# Shaping a minibinder for a peptidoglycan binding-like protein

An exposed strand edge poses a chemical problem: its backbone and polar side chains already bond with water, and a binder must repay the cost of displacing that water. This site offers such an edge, flanked by loops and a helix, on a peptidoglycan binding-like domain-containing protein from Roseobacteraceae.

Target sequence, possibly a single domain: MTRPPSATRAICAMALLGLTACAGSYATDVPDDTLPVPDFASAQIDPPPGVRPDGCWVRDVAPAELETVTRQIEVAPAQFDEAGRQISPARFRTETAQVILRERQELIFETPCPDALTPDLISTLQRALEARGLYRGQITGQMDVPTRLAVRRYQNARGLPSGLLSIQSARALGLLTTPRDQL

Starting minibinder, 69 residues: QTKLEKLKEALEKAAEERGIIIEVEIESEKKLVVYIIDKSGEYIKSTVDEEDVSDENREEIVKNIIELN

Structure prediction before any mutation:
């Protein structure tokens, strides 16, 4: 698994023309999630039974989340002499375990089909996520990893922790119209 | 070198020795987050708070994370 370089270096221009401040090198926080965010091609599935057959659908997986918990277990008590002075310390063994905070979650949902994900639509998506403070990357017009991470942040707040743009999110963000038969 | 940095190095070494793909990140010196990718390409996310880590328990934590997930 390769991670794109996330460091951006700003080159200070010492121009004397006006108040052009040096933009300091700011490390835009790469999202804390370092998980790969699958693209549509790798996540595509056939439409489930009972839905319209012409829609595009994906399967994604939210990982299990575990937490290490520790406690110290006394295996021998401290020993004291008759004057109350400690002659040996208590001995402890650390016990650790992982507890499940959240089970693995399979996510199956409808997406815009690839032919609807034009560079113009994706540029609009990126701007909409940037306006909400969820996207800090370039407006590339590509469903690249930073864009999919921003989609994941948007959708996670709405109960869908996936970086694959759902049709509901696309409509909510104003990227697609809502068909009349679904009003 | 902090306790979490020592733990990160131990995790990375153990994973390399076993051919396990992991990603380890330290958040704000308080928490270590590990993503482990199994052979099927599925992730498990594990967290460890700094207060739960010591030099004494480091290898047990590594074993629990690497060998049980």

All structures and effects on binding here are computed, not measured. Each mutant is made from and compared with the baseline, the best design so far.

## I61K

Q: Binder I61, in helix 2, rests against target T96. What does lysine do here?

A: Predicted binding is reduced, and the mutant cannot be placed reliably. A charge may be poorly tolerated where a hydrophobic side chain meets the target.

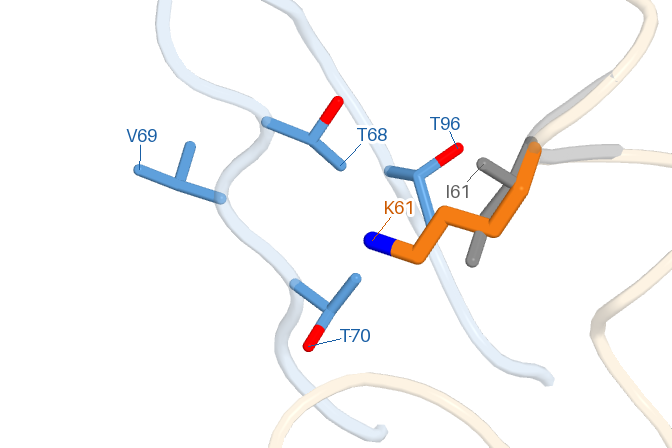
I61K overlaid on the baseline pose near target T68, V69, T70 and T96, with the old side chain gray, the new orange and target residues blue. Throughout, dashed lines are the polar contacts of just the one model drawn; the description keeps to bonds found in a majority of the models.

## Y43V/I65L

Q: Binder Y43, in strand 3, touches target L35 and P36 and makes a backbone hydrogen bond to target R104. Binder I65 grazes target T68 and Q98. How do valine and leucine compare?

A: The pair is computed to be unfavorable, with no dependable bound structure. Losing the aromatic ring may matter, but neither replacement is isolated.

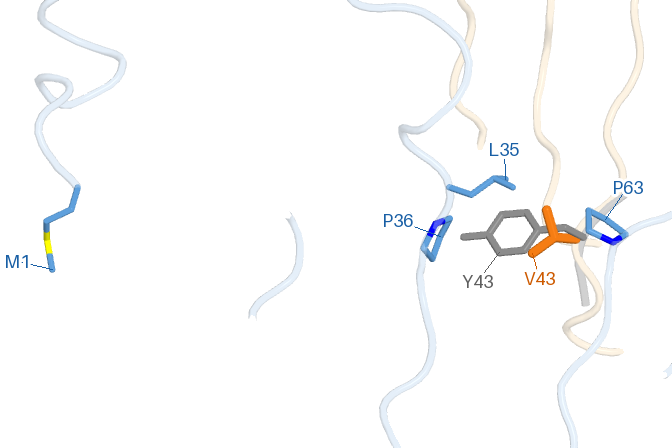
Y43V near target M1, L35, P36 and P63.

## Y35W

Q: Binder Y35, in strand 2, lies against target L35. What follows from a larger ring?

A: Predicted binding is improved, and this becomes the baseline. The binder shifts, and its W35 reaches target P63 as well as L35. The broader indole probably covers more of these nonpolar loop residues.

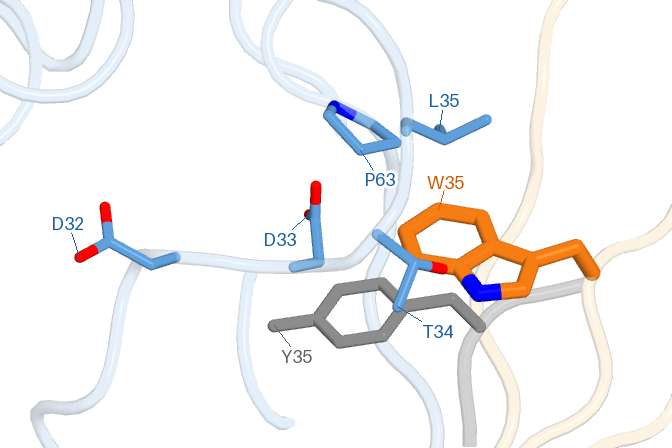
Y35W near target T34, L35 and P63.

## V48Q/D49T

Q: In binder strand 3, V48 contacts target T68, and D49 sits near the like charge of target E67. What if both become neutral and polar?

A: This is expected to reduce affinity sharply, and the binder's placement is uncertain. Losing a strand-favoring valine may outweigh any relief of repulsion.

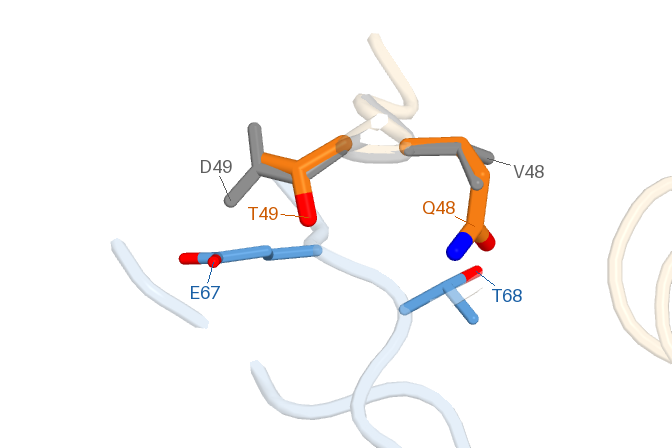
V48Q/D49T overlaid on the baseline pose beside target E67 and T68.

## Y43E/N69Y

Q: Binder Y43 meets target L35 and R104, while the binder's terminal N69 brushes target L66 and Q98. How do glutamate and tyrosine fare?

A: Predicted binding is greatly reduced. No trustworthy pose emerges, though a carboxylate plausibly suits the nonpolar loop poorly.

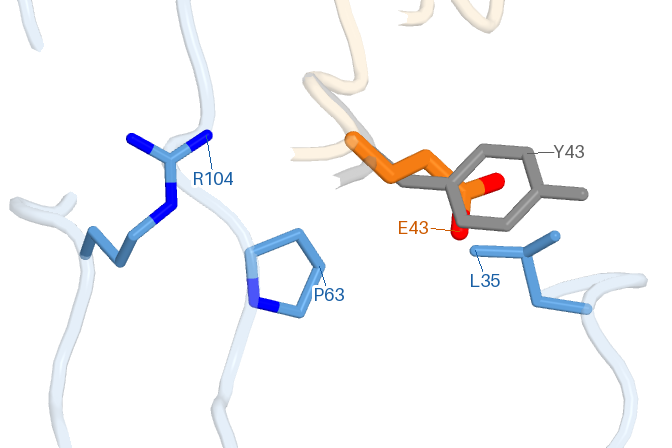
Y43E overlaid on the baseline pose near target L35, P63 and R104.

## W35Y/I61F

Q: Binder W35 covers target L35 and P63, and binder I61 touches target T68 and T96. What if the first shrinks and the second grows?

A: The mutant is computed to be strongly unfavorable, with its position unresolved. Tyrosine undoes the earlier gain, and phenylalanine may also crowd the threonines.

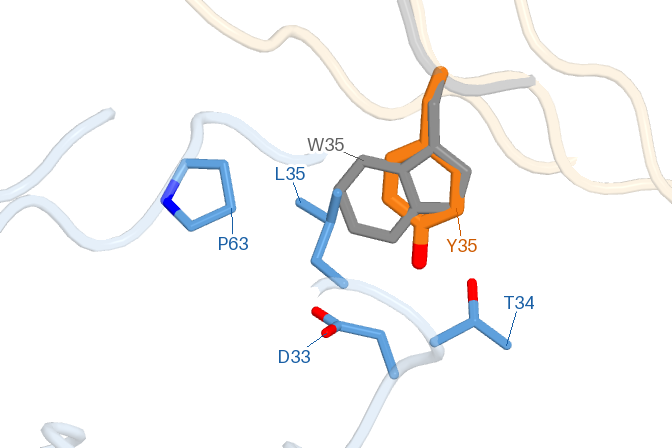
W35Y overlaid on the baseline pose near target L35 and P63.

## S46G/T47F

Q: Binder S46 hydrogen-bonds to target Q98, and binder T47 pairs with the backbone of target L66 and T68. What do glycine and phenylalanine bring?

A: Predicted binding is reduced. Binder F47 keeps the pairing and touches target E65, E67 and L101, but the pose shifts, and binder D38 and Y43 lose their bonds to target R104. Glycine may loosen the strand.

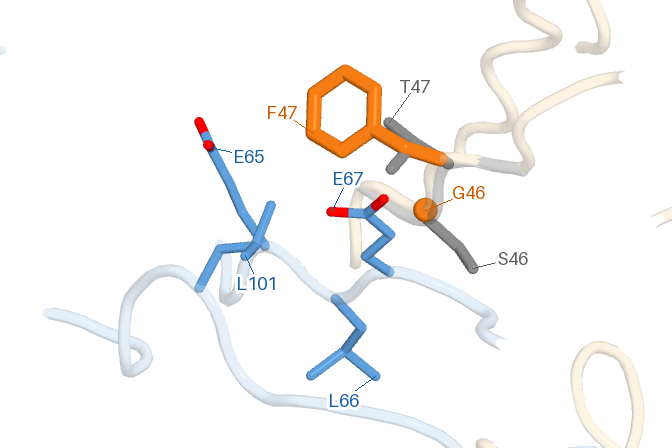
S46G/T47F near target E65, L66, E67 and L101, with the old binder overlaid on the new pose.

## Y43K

Q: Binder Y43 lies against target L35 and bonds to target R104. What does lysine alone do?

A: It is expected to reduce affinity greatly. No reliable contacts can be read, but this single replacement suggests that the position needs a ring more than a flexible, charged chain.

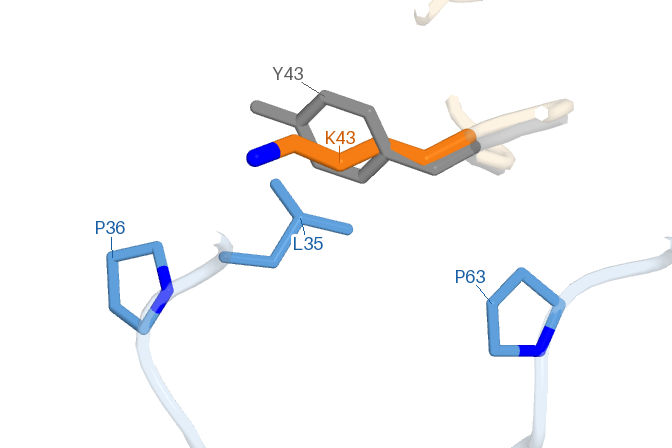
Y43K overlaid on the baseline pose near target L35, P36 and P63.

## I65V/N69R

Q: Binder I65 skims target T68 and Q98, and binder N69 skims target L66 and Q98. What happens with valine and arginine?

A: The pair is computed to be unfavorable, leaving the binding mode uncertain. Such light contacts do not explain the loss.

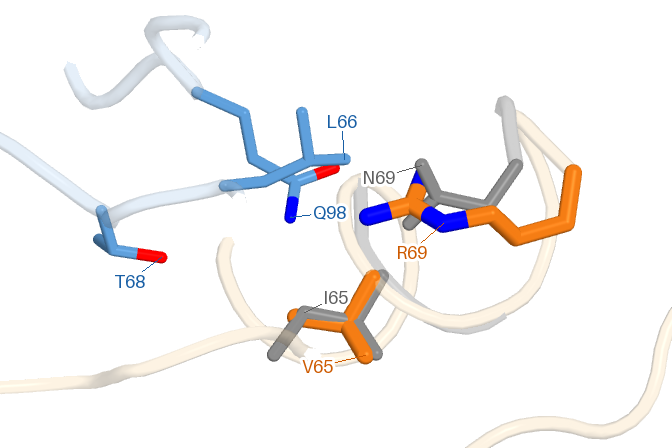
I65V/N69R overlaid on the baseline pose beside target L66, T68 and Q98.

## Y43W/S46I

Q: Binder Y43 contacts target L35 and R104, and binder S46 bonds to target Q98. How do bulkier side chains compare?

A: Predicted binding is greatly improved, and both are carried forward. Binder W43 contacts target P36, V37 and R152, bonds to the P36 backbone and keeps the R104 bond. Binder I46 meets target L66, and binder K45 gains a salt bridge with target E65. Added nonpolar burial probably helps, though the credit cannot be divided.

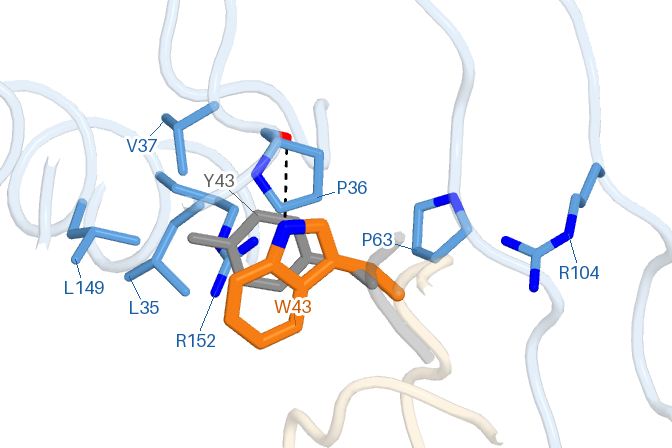
Y43W near target P36, V37, R104 and R152, with the old binder overlaid on the new pose.

## I20R/I65M

Q: Binder I20, in a loop, has no lasting target contact, and binder I65 grazes target T68 and Q98. What do arginine and methionine change?

A: Predicted binding is essentially unchanged, so the baseline stays. Both new side chains remain as peripheral as the old, which may be why.

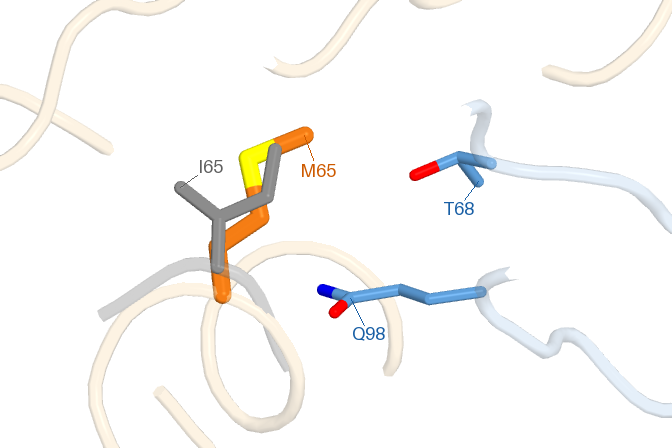
I65M beside target T68 and Q98.

## D49R/N57M

Q: Binder D49 faces acidic target E67, and binder N57, in helix 2, touches target T96. What comes of arginine and methionine here?

A: They are expected to enhance affinity, and both join the baseline. Binder R49 forms a salt bridge with target E67, while binder M57 lies across target T70, T94 and E95. Charge matching, wider packing or both could be responsible.

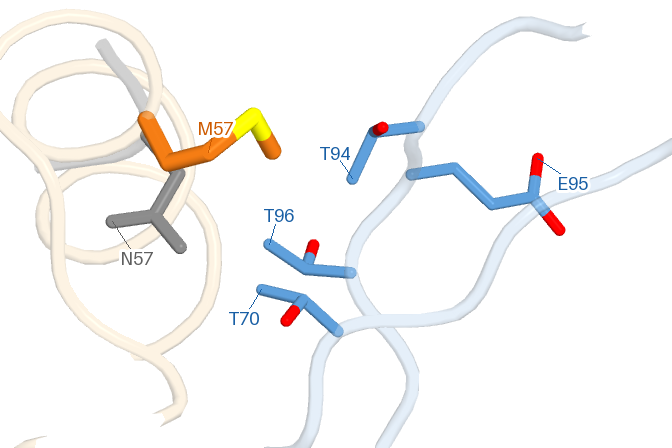
N57M among target T70, T94, E95 and T96.

## E27N/I61Q

Q: Binder E27, in strand 1, brushes target N156, and binder I61 rests on target T68. How do two amides fare?

A: Predicted binding is reduced. Binder N27 makes no lasting contact, and binder Q61 only skims target T68, T70 and T96. As with lysine, lost hydrophobic packing at 61 is a likely cause.

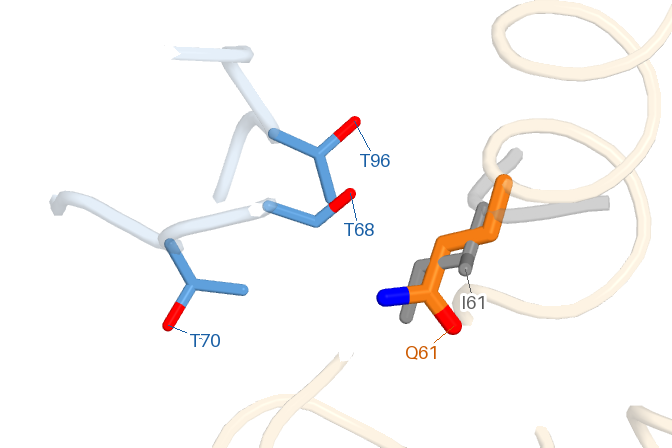
I61Q near target T68, T70 and T96.

## I37F/G41Y

Q: Binder I37, in strand 2, contacts target P36, which binder G41 just reaches. What if both become aromatic?

A: The result is computed to be unfavorable. Binder F37 meets target P36 and V37, and binder Y41 reaches target P4 and P5. However, binder W43 loses its packing and hydrogen bond with target P36, suggesting competition for that loop.

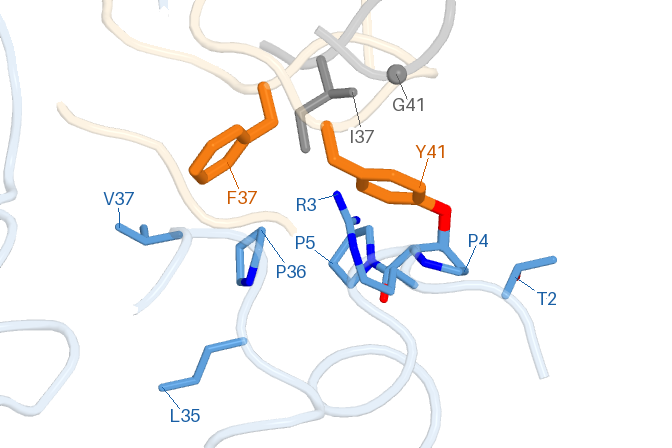
I37F/G41Y near target P4, P5, P36 and V37.

## K45E/E60K

Q: Binder K45 pairs with the target strand, touches target P63 and E65, and bonds to target N156. Binder E60 bonds to target T96. What if their charges are swapped?

A: Predicted binding is sharply reduced. Binder E45 keeps the pairing and forms a salt bridge with target R152, but sits near acidic target E65. Binder K60 bonds to the target T94 backbone, and binder E23 loses its salt bridges with target R152 and R153. Disrupted charge pairing probably contributes.

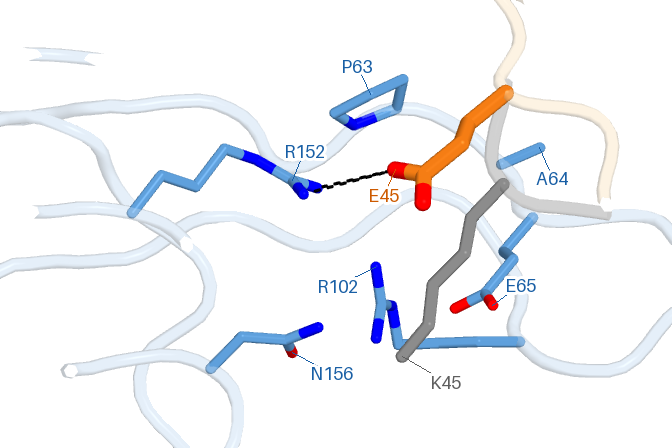
K45E near target P63, E65, R152 and N156.

## W35Y/M57K

Q: Binder W35 now contacts target P63, R152, N156 and P161, while binder M57 spans target T70, T94 and E95. How do tyrosine and lysine compare?

A: They are expected to reduce affinity greatly. Binder Y35 touches target P36 instead, binder K57 bonds to target T94, and binder E23 loses its salt bridges. The smaller ring likely explains part of the loss.

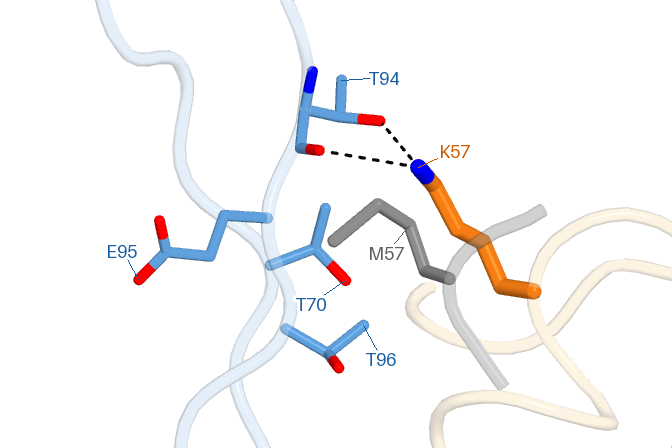
M57K among target T70, T94, E95 and T96.

## I44V/E60D

Q: Binder I44 leans on target L66, and binder E60 bonds to target T96. What does trimming a carbon from each do?

A: Predicted binding is about the same, and the baseline is kept. Binder V44 still meets target L66, while binder D60 hardly reaches target T96. New contacts from binder N64 and L68 to target Q98 may compensate.

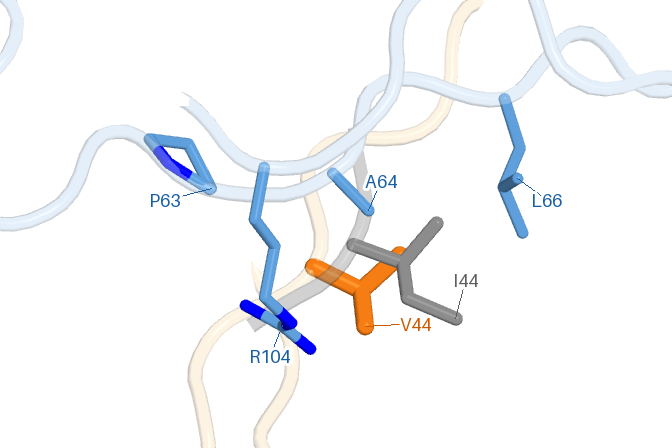
I44V near target P63, A64, L66 and R104.

## E42S/W43Y

Q: Binder E42 lies against target R104, and binder W43 engages target P36, V37, R104 and R152. What follows from serine and tyrosine?

A: The mutant is computed to be strongly unfavorable. Binder S42 only grazes target R104. Binder Y43 contacts target P63, R104 and R152 but lacks the indole's hold on target P36 and V37. Either loss could matter.

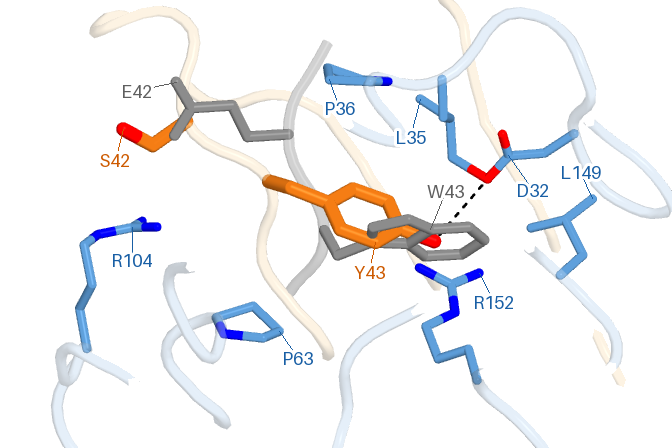
E42S/W43Y near target P36, P63, R104 and R152.

## The resulting design

The best design carries Y35W/Y43W/S46I/D49R/N57M, and its predicted binding is greatly improved over the start, with a confidently modelled interface.

Final sequence: QTKLEKLKEALEKAAEERGIIIEVEIESEKKLVVWIIDKSGEWIKITVREEDVSDEMREEIVKNIIELN

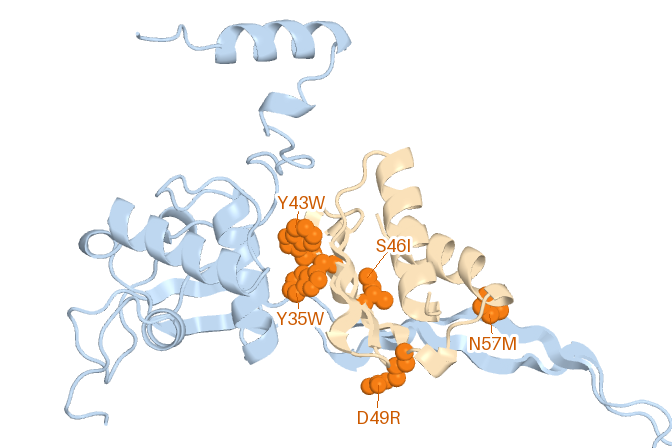
The final complex, with the target pale blue, the binder pale orange and side chains that differ from the start as orange spheres.

## What this target wants

The predictions favor a binder strand that pairs, through positions 45 and 47, with the backbone of target A64, L66 and T68. Beside it they favor tryptophan at binder 35 and 43, against the target's loop prolines and R152. Nonpolar binder I46, M57 and I61 suit the leucine and threonines of the target strands. Of the retained replacements, only Y35W is tested alone.

The favored charges are complementary: binder K45 and R49 near target E65 and E67, and binder E23, D38 and E42 near target R152, R153 and R104.

The predictions disfavor lysine at binder 43 or 61 and tyrosine in place of tryptophan at 35. Paired replacements also caution against glycine at binder 46, glutamine at 48 or 61, an acid at 43 or 45, and extra rings competing for target P36.